The target was a putative hydroxypyruvate isomerase from Eumetazoa, and the sequence used may represent a single domain of the protein.

Target sequence: MFLFLSNIHLSLVKRFISVSRRSKMPLKFAANLSMLFKEIPDLAERYSAAKRAGFQAVEVSFPYDSPVEKLVEVKEREGLEQVLINSFPGDMKAGDLGLAAVPGREKEFQDSLELSIKYCTLLHCKRMHVMAGVTPDCTEDDRPAVHRKMEETFISNLKYAADRLSQEGILTLIEPINTVVSKPGYFLSRQDQGVDIIKKVGHPNLKLQMDLFHVQMMQGNITNTIKEFLPYIGHVQIAQAPHRNEPSAEGEVNYDFIFAFLESLGYDGWIGAEYNAADGKTQNSLQWLQKYR

The site considered here comprised the helical N-terminal segment of the target, together with helices and loops from much later in the chain. The binder was a helical minibinder of 84 residues.

Starting binder sequence: SPELDLIFLTERLMAVVRRTQADPGADPTPDIAETREIRRELREFLQAMADAGSDAPEDIELASEGRQVLAASKQMLELLLAAQ

Folding the sequences together gives this model.
Amino acid sequence: MFLFLSNIHLSLVKRFISVSRRSKMPLKFAANLSMLFKEIPDLAERYSAAKRAGFQAVEVSFPYDSPVEKLVEVKEREGLEQVLINSFPGDMKAGDLGLAAVPGREKEFQDSLELSIKYCTLLHCKRMHVMAGVTPDCTEDDRPAVHRKMEETFISNLKYAADRLSQEGILTLIEPINTVVSKPGYFLSRQDQGVDIIKKVGHPNLKLQMDLFHVQMMQGNITNTIKEFLPYIGHVQIAQAPHRNEPSAEGEVNYDFIFAFLESLGYDGWIGAEYNAADGKTQNSLQWLQKYR
Amino acid sequence: SPELDLIFLTERLMAVVRRTQADPGADPTPDIAETREIRRELREFLQAMADAGSDAPEDIELASEGRQVLAASKQMLELLLAAQ
Repeated sequence: MFLFLSNIHLSLVKRFISVSRRSKMPLKFAANLSMLFKEIPDLAERYSAAKRAGFQAVEVSFPYDSPVEKLVEVKEREGLEQVLINSFPGDMKAGDLGLAAVPGREKEFQDSLELSIKYCTLLHCKRMHVMAGVTPDCTEDDRPAVHRKMEETFISNLKYAADRLSQEGILTLIEPINTVVSKPGYFLSRQDQGVDIIKKVGHPNLKLQMDLFHVQMMQGNITNTIKEFLPYIGHVQIAQAPHRNEPSAEGEVNYDFIFAFLESLGYDGWIGAEYNAADGKTQNSLQWLQKYR
Repeated sequence: SPELDLIFLTERLMAVVRRTQADPGADPTPDIAETREIRRELREFLQAMADAGSDAPEDIELASEGRQVLAASKQMLELLLAAQ
């Protein structure tokens, strides 16, 4: 019985993928330049590399070390869309990974948001990932109280950010990030945690950035998670698990099925490709993109 | 999408089969209920395919596969009921 059902299932999956490739509404992919083309040291040159590789859009996690005017020049010259940046992270050398959930740094967060808005506005970027931050060192006995205070802080700052970003036509996003390998101690790690916070904030300009690599690393169950949380999804990102390489590589996720699934749901947002090419040469990792050009 | 609906119904039935194979002595009551729900949804799927009335080869094949999954679900339900 199981082999009989498995053969039917395989036939259905292959045919579903084939039919989806004929969609009139193709998926839209952006290159995350903080990981793709990282072999090119200059960020502005990565914009040009992404255009030459066939991307029409880019993401940049932290553009703040480049003069915004330089990024605007290359983005406009190449005819690219800037679809995402992250909020100012604080001092990353000191261990900061965002300010919005960190108690006592509310003024710093709100002031730094204006820098991030400047970059979004000049780049015509309509999406910002507001980074939560790292849980401070604490005892196991103190952790529940620390976590509650961080959640209260995050909700308060997200109400502020969602309203402020709404005035500029910028969608506010939060991203659950896996704590297994990527960001140990990061406050926001689960998709259900992120959706719970979005519901508690209750602002129409706050949505979820669902990074399918982090979904796989924390829980799996990708298709059910997408379907359940679809009303809250404002942006999607991809990488193959477990090595965070190209979606076409062998690994834990069948991305041909996932892309067909997103198309069948009518997902019309951006999909950020945020991975390290397995051989360190981004151009060699892009065969999968040709199916969607 | 009818293809996607049948994909997920097939996966749910495969999960019932796998659980039964992994622990034949388990209480079958939850899997009886799940298999009855899968069968209800499969009958709704086949009714929707019939109501659409498509002669497209892809739709004919999909409906045939749906009937095969429904037949397998009946056999699974009979096995679970016999284990009570």

All of the structures and effects described here were computed, with each outcome decided by a predicted interface and none by experiment. The starting design could not be placed on the target with confidence. It served as the initial running best, and each mutant was made from, and compared with, the running best of the moment.

When the binder was edited by Q21A/T35L, it was predicted to bind the target less strongly. The mutations shortened a polar side chain in helix 1 and replaced a small polar one in helix 2 with leucine. Neither the parent nor the mutant had a reliable pose, so no contacts could explain the result, and the effects of the two mutations could not be separated. The starting design remained the running best.

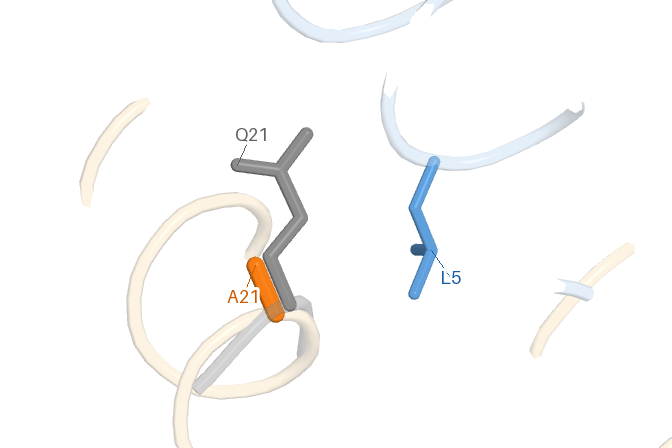
Binder mutation Q21A near target L5, with the old binder laid onto the new pose, the old side chain in gray, the new one in orange and the target residue in blue. Dashes in these pictures mark polar contacts in a single prediction; only those that persist from model to model count as bonds in the text.

For predicted binding to the target, E3L was beneficial. The design with glutamate at this position, near the start of helix 1, had no well-defined binding mode, whereas the new leucine packed against target L12, R15 and F16. Leucine suits a patch made of aliphatic and aromatic side chains and the hydrocarbon stem of an arginine. Glutamate might have been expected to pair with target R15, but the cost of burying its charge beside the nonpolar residues probably outweighed that attraction. E3L was carried forward.

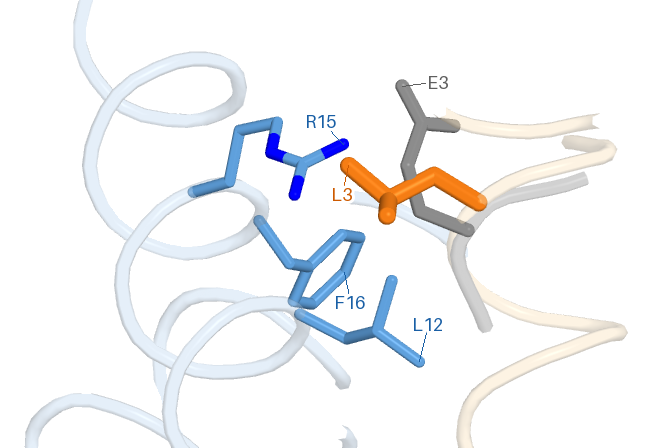
Binder mutation E3L with target L12, R15 and F16.

The M14F mutation compromised the modelled affinity for the target. In the running best, binder M14 lay in helix 1 against target F2, L5, S6 and H9. With phenylalanine in its place, the binder could no longer be positioned reliably. Both residues are hydrophobic, so the difference probably lay in shape: methionine can bend to follow the surface of a helix, while a rigid ring needs a space that already fits it. The mutation was discarded.

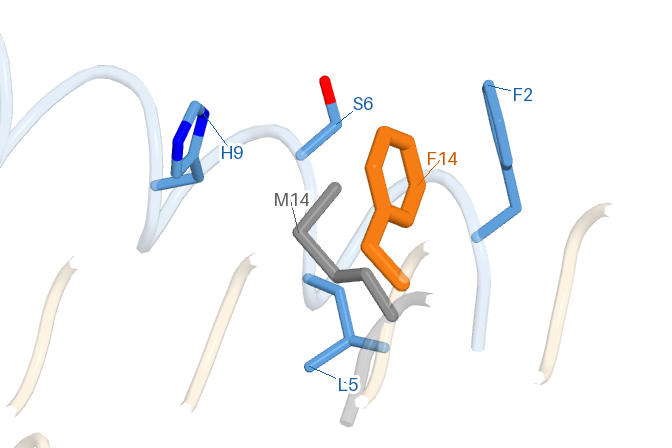
Binder mutation M14F with target F2, L5, S6 and H9.

Edited by A72E, the binder was expected to bind far less strongly. Binder A72, in helix 3, had rested against the ring of target F4, and the mutant yielded no convincing complex. A methyl group allows an aromatic side chain to approach closely. Glutamate presumably crowded this contact and brought a charge to a surface with little to compensate for it. Alanine was retained.

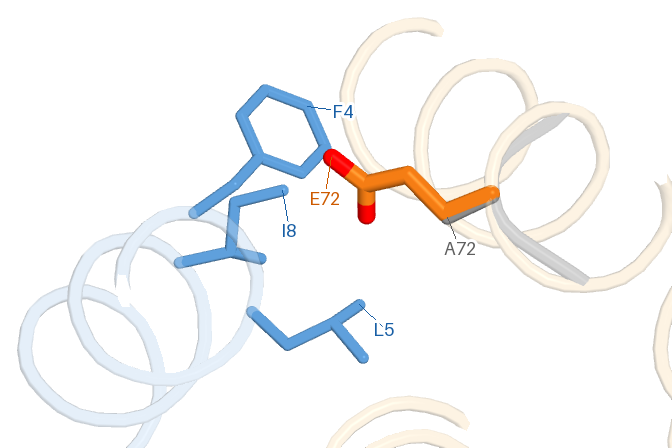
Binder mutation A72E with target F4, L5 and I8, the mutant laid onto the pose of the earlier design.

For computed binding, E11A was essentially inconsequential. Binder E11, in helix 1, had both hydrogen-bonded to target H9 and packed against it, whereas alanine only grazed the histidine. The hydrogen bond therefore seemed to contribute little in this design. Polar groups must give up water to pair with each other, which often leaves a small net gain, and the strong helical preference of alanine may also have offset the loss. The running best kept E11.

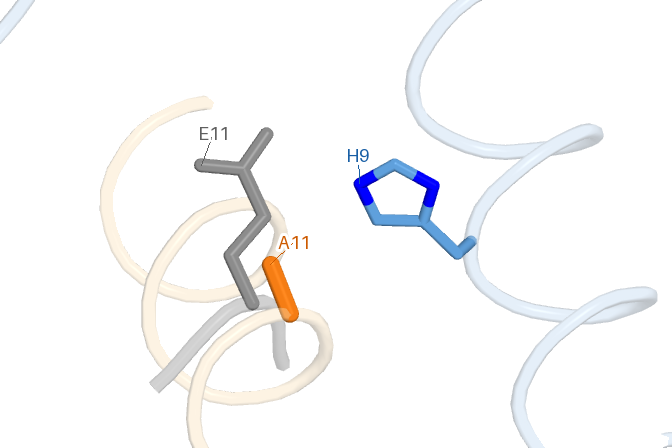
Binder mutation E11A with target H9.

The L62Y mutation lowered the predicted affinity. Binder L62, in helix 3, had made only glancing contact with target L12 and R15. A larger residue might in principle have filled out that contact, but the placement of the tyrosine mutant was uncertain. The sparse contacts of the leucine did not explain this result, although the bulky ring may have crowded the target helix or disturbed the packing of the binder itself. L62Y was not kept.

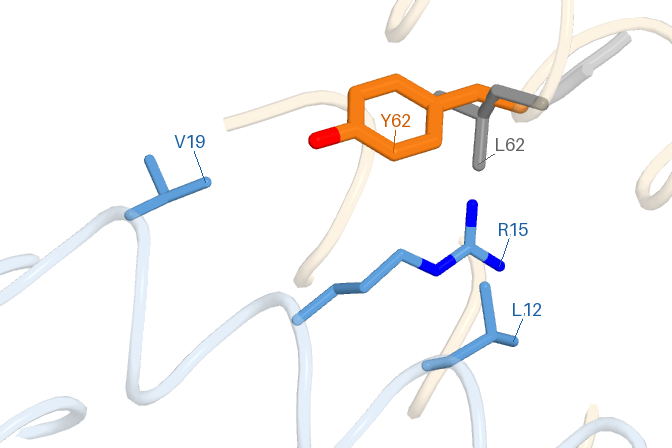
Binder mutation L62Y with target L12, R15 and V19.

With L3P/M14Y, the binder was predicted to bind much less strongly. Both positions belonged to the contact face of helix 1, where binder L3 had met target L12, R15 and F16, and binder M14 had met target F2, L5, S6 and H9. No dependable pose emerged for the mutant. Proline lacks the reach of leucine and constrains the backbone, while tyrosine plausibly met the same difficulty of fit as phenylalanine had at position 14. The share of each mutation in the loss was unknown, and neither was carried forward.

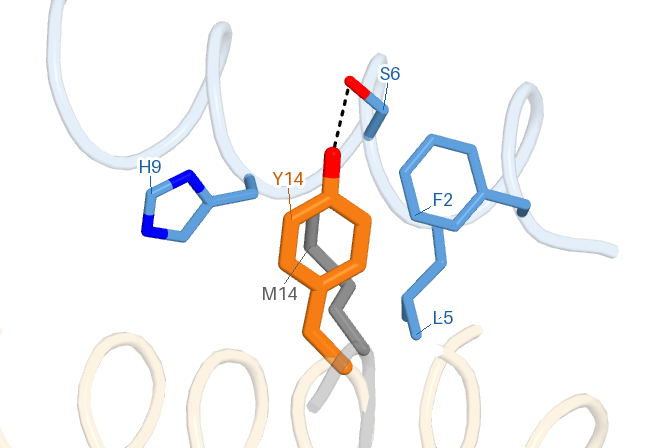
Binder mutation M14Y with target F2, L5, S6 and H9.

For modelled binding to the target, V16I made little difference. Although binder position 16 lay in helix 1, neither valine nor isoleucine kept up any contact with the target. The exchange added a single carbon to a β-branched hydrophobic side chain, a conservative change that the binder apparently absorbed without consequence for the interface. Valine stayed in the running best.

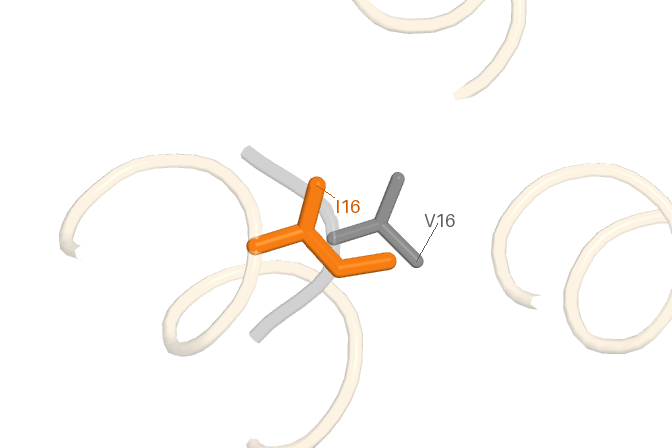
Binder mutation V16I, with no target residue near enough to be drawn.

The L4F/A72T mutations compromised the computed affinity. Binder L4, in helix 1, had nestled against target F16, F257 and F261, and binder A72, in helix 3, against target F4. The mutant had no clear orientation on the target. An additional ring may have been too bulky for the aromatic cluster, and threonine, which is polar, β-branched and less suited to helices than alanine, may have spoiled the close contact at position 72. This mutant alone could not distinguish these explanations, and the running best was unchanged.

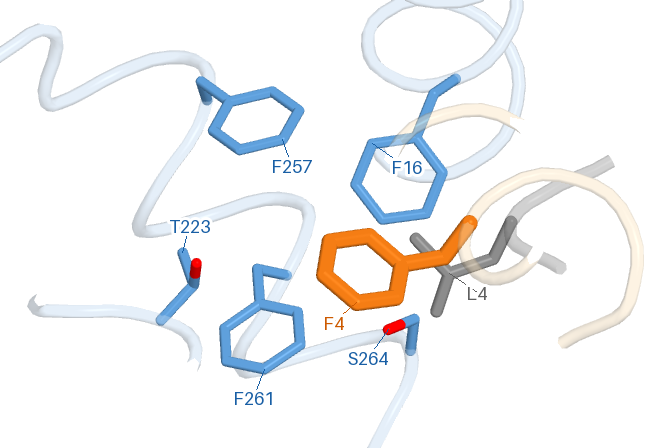
Binder mutation L4F, from the L4F/A72T mutant, with target F16, T223, F257, F261 and S264.

When helix 3 was edited by E65K/V69Q, the binder was expected to bind less strongly. Binder E65 had formed a salt bridge with target R15, and binder V69 had leaned on target I8. The mutant complex was too uncertain for new contacts to be assigned. Lysine would put a positive charge near the arginine, and glutamine would present a polar amide to the isoleucine, so either mutation could have been responsible. Both were set aside.

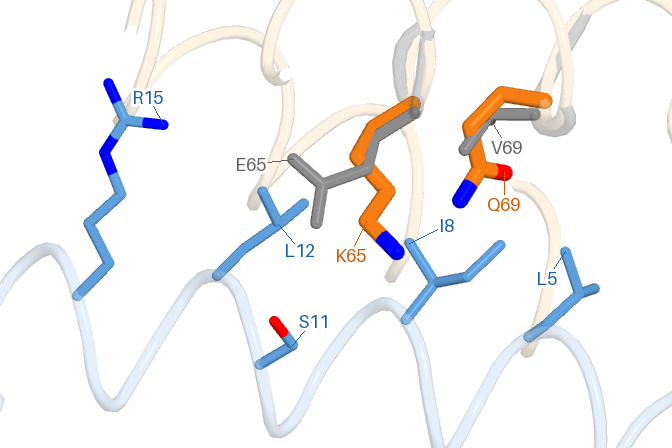
Binder mutations E65K/V69Q with target L5, I8, S11, L12 and R15.

For predicted binding, L4F on its own was harmful. The fit of binder L4 against target F16, F257 and F261 again gave way to an unresolved pose, which showed that this mutation was unfavorable even without A72T. An aromatic patch does not necessarily call for an aromatic partner, and the smaller leucine probably fitted among the target rings more readily than another flat ring could. Leucine was retained.

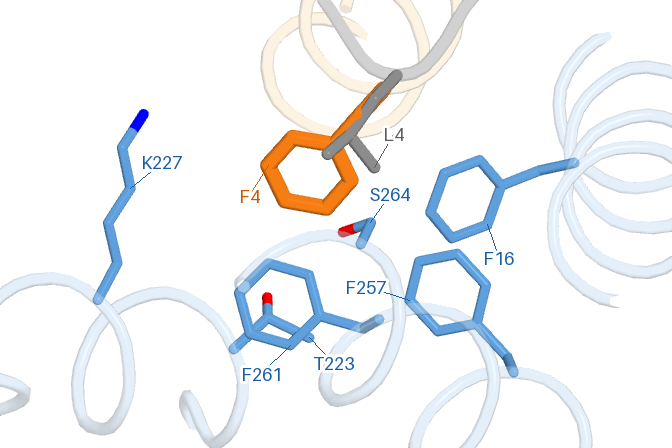
The single binder mutation L4F with target F16, T223, K227, F257, F261 and S264.

The V17R mutation boosted the modelled affinity. Binder V17, in helix 1, had made nonpolar contact with target M1 and F2. Arginine still lay against F2, and it added hydrogen bonds to the backbone of that residue and to target S6. Its long hydrocarbon stem and polar tip thus appeared to match a region offering both a ring and hydrogen-bond acceptors. The interface also shifted elsewhere: binder F8 gained packing with target N224 and K227 and a backbone hydrogen bond to N224, while binder M14 lost contact with target F2 and S6, and binder R18 with target F2. Some of the benefit may have come from this resettling. V17R joined E3L in the running best.

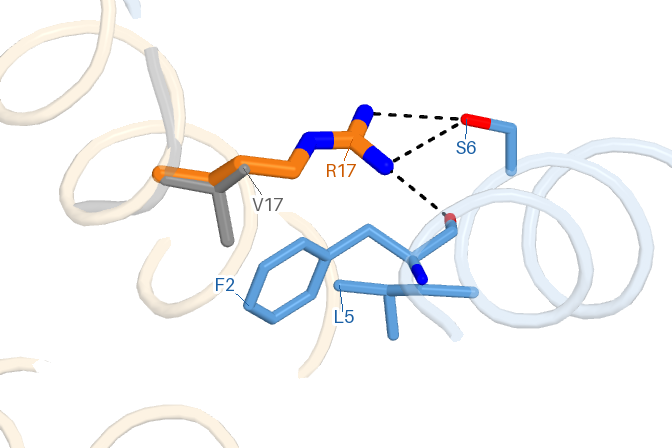
Binder mutation V17R with target F2, L5 and S6, the old binder laid onto the new pose.

Edited by F8M/E65L, the binder was predicted to bind far more strongly. At position 8 in helix 1, methionine preserved the packing with target T223, N224 and K227 and the backbone hydrogen bond to N224, but no longer touched target F261. In helix 3, binder E65 had contacted target L12, hydrogen-bonded to S11 and formed a salt bridge with R15. Leucine gave up the polar interactions and settled against target I8 and L12. Elsewhere, binder E11 gained a hydrogen bond to the backbone of target T223, binder R18 came to rest on target Q219, and binder E58 made a backbone hydrogen bond to target R15. The salt bridge between binder R18 and target E252 was lost, as were the contacts of binder L4 with target F257 and binder V69 with target L5.

Covering the nonpolar face of the target helix may have been worth more than the lost charge pairs, and the flexible methionine may have let helix 1 seat more comfortably. Neither mutation was examined alone, so the gain belonged to the pair, and both were carried forward.

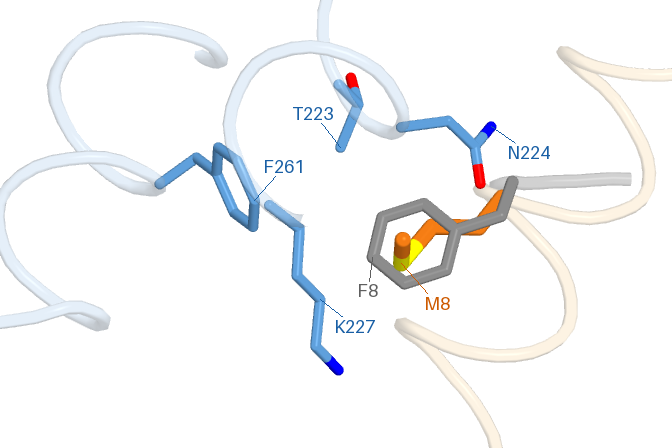
Binder mutation F8M with target T223, N224, K227 and F261.

For computed binding, E11T/R17M was severely harmful. Threonine at binder position 11 kept a hydrogen bond to target H9, but lost the packing against it and the hydrogen bonding to target T223. Further along helix 1, methionine at position 17 lay against target M1, F2 and L5, but could not replace the hydrogen bonds from arginine to target S6 and the F2 backbone. Binder M14 regained target F2 and S6, and binder R18 regained target F2. Meanwhile, binder M8 lost its backbone hydrogen bond to target N224, binder A15 its contact with target N221, and binder R18 its hydrogen bond to the backbone of target Q216. This pattern suggested that helix 1 had drawn toward the N-terminal segment of the target at the expense of the rest of the site. The earlier tolerance of E11A did not clear E11T of a role, because the glutamate had since acquired new contacts. Neither mutation was kept.

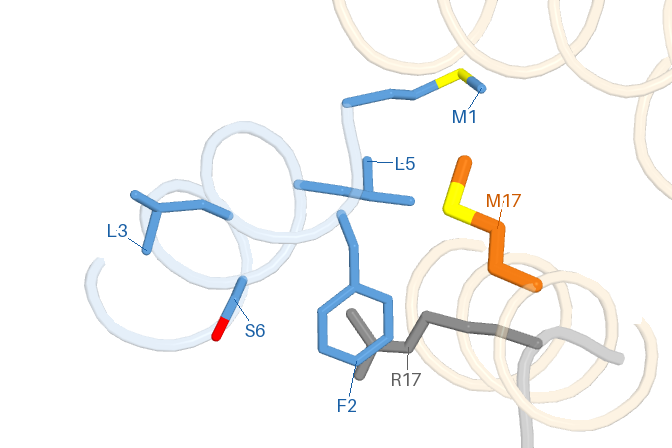
Binder mutation R17M with target M1, F2, L3, L5 and S6.

The best design overall carried E3L/F8M/V17R/E65L. It was predicted to bind far more strongly than the starting design, and its interface was modelled with confidence.

Final binder sequence: SPLLDLIMLTERLMAVRRRTQADPGADPTPDIAETREIRRELREFLQAMADAGSDAPEDIELASLGRQVLAASKQMLELLLAAQ

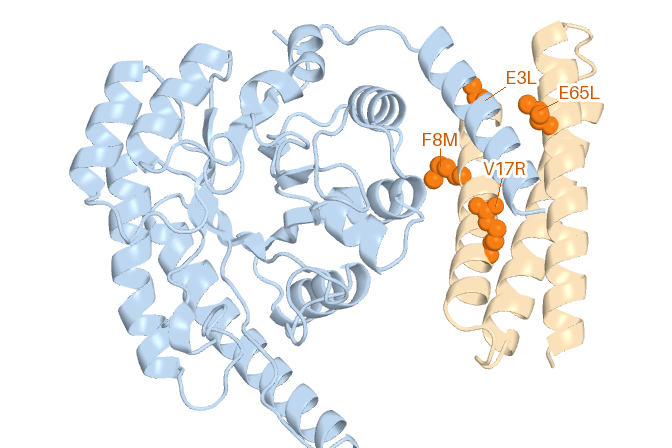
The whole final complex, with the target in pale blue, the binder in pale orange and the side chains that differ from the start as orange spheres.

Taken together, the predictions favored a binder whose helix 1 spanned the N-terminal helix of the target and the region around target Q216 to K227, with support from helix 3. The interface rested largely on aliphatic side chains: binder L3, L4 and I7 around target F16, a flexible M14 against target L5 and H9, and binder L65 and V69 against target I8. Leucine at binder position 65 was favored in combination with methionine at position 8. The preferred polar residues were long enough to reach the target backbone, most clearly binder R17 at target F2 and S6. Binder E11 and R18 made similar bonds, although E11 was dispensable in an earlier design and R18, like I7, was never varied. The predictions disfavored aromatic rings at binder positions 4, 14 and 62, and glutamate in place of leucine at position 3 or alanine at position 72. They also argued against combining a positive charge at position 65 with a polar residue at 69, and against replacing the long charged side chains at 11 and 17 together.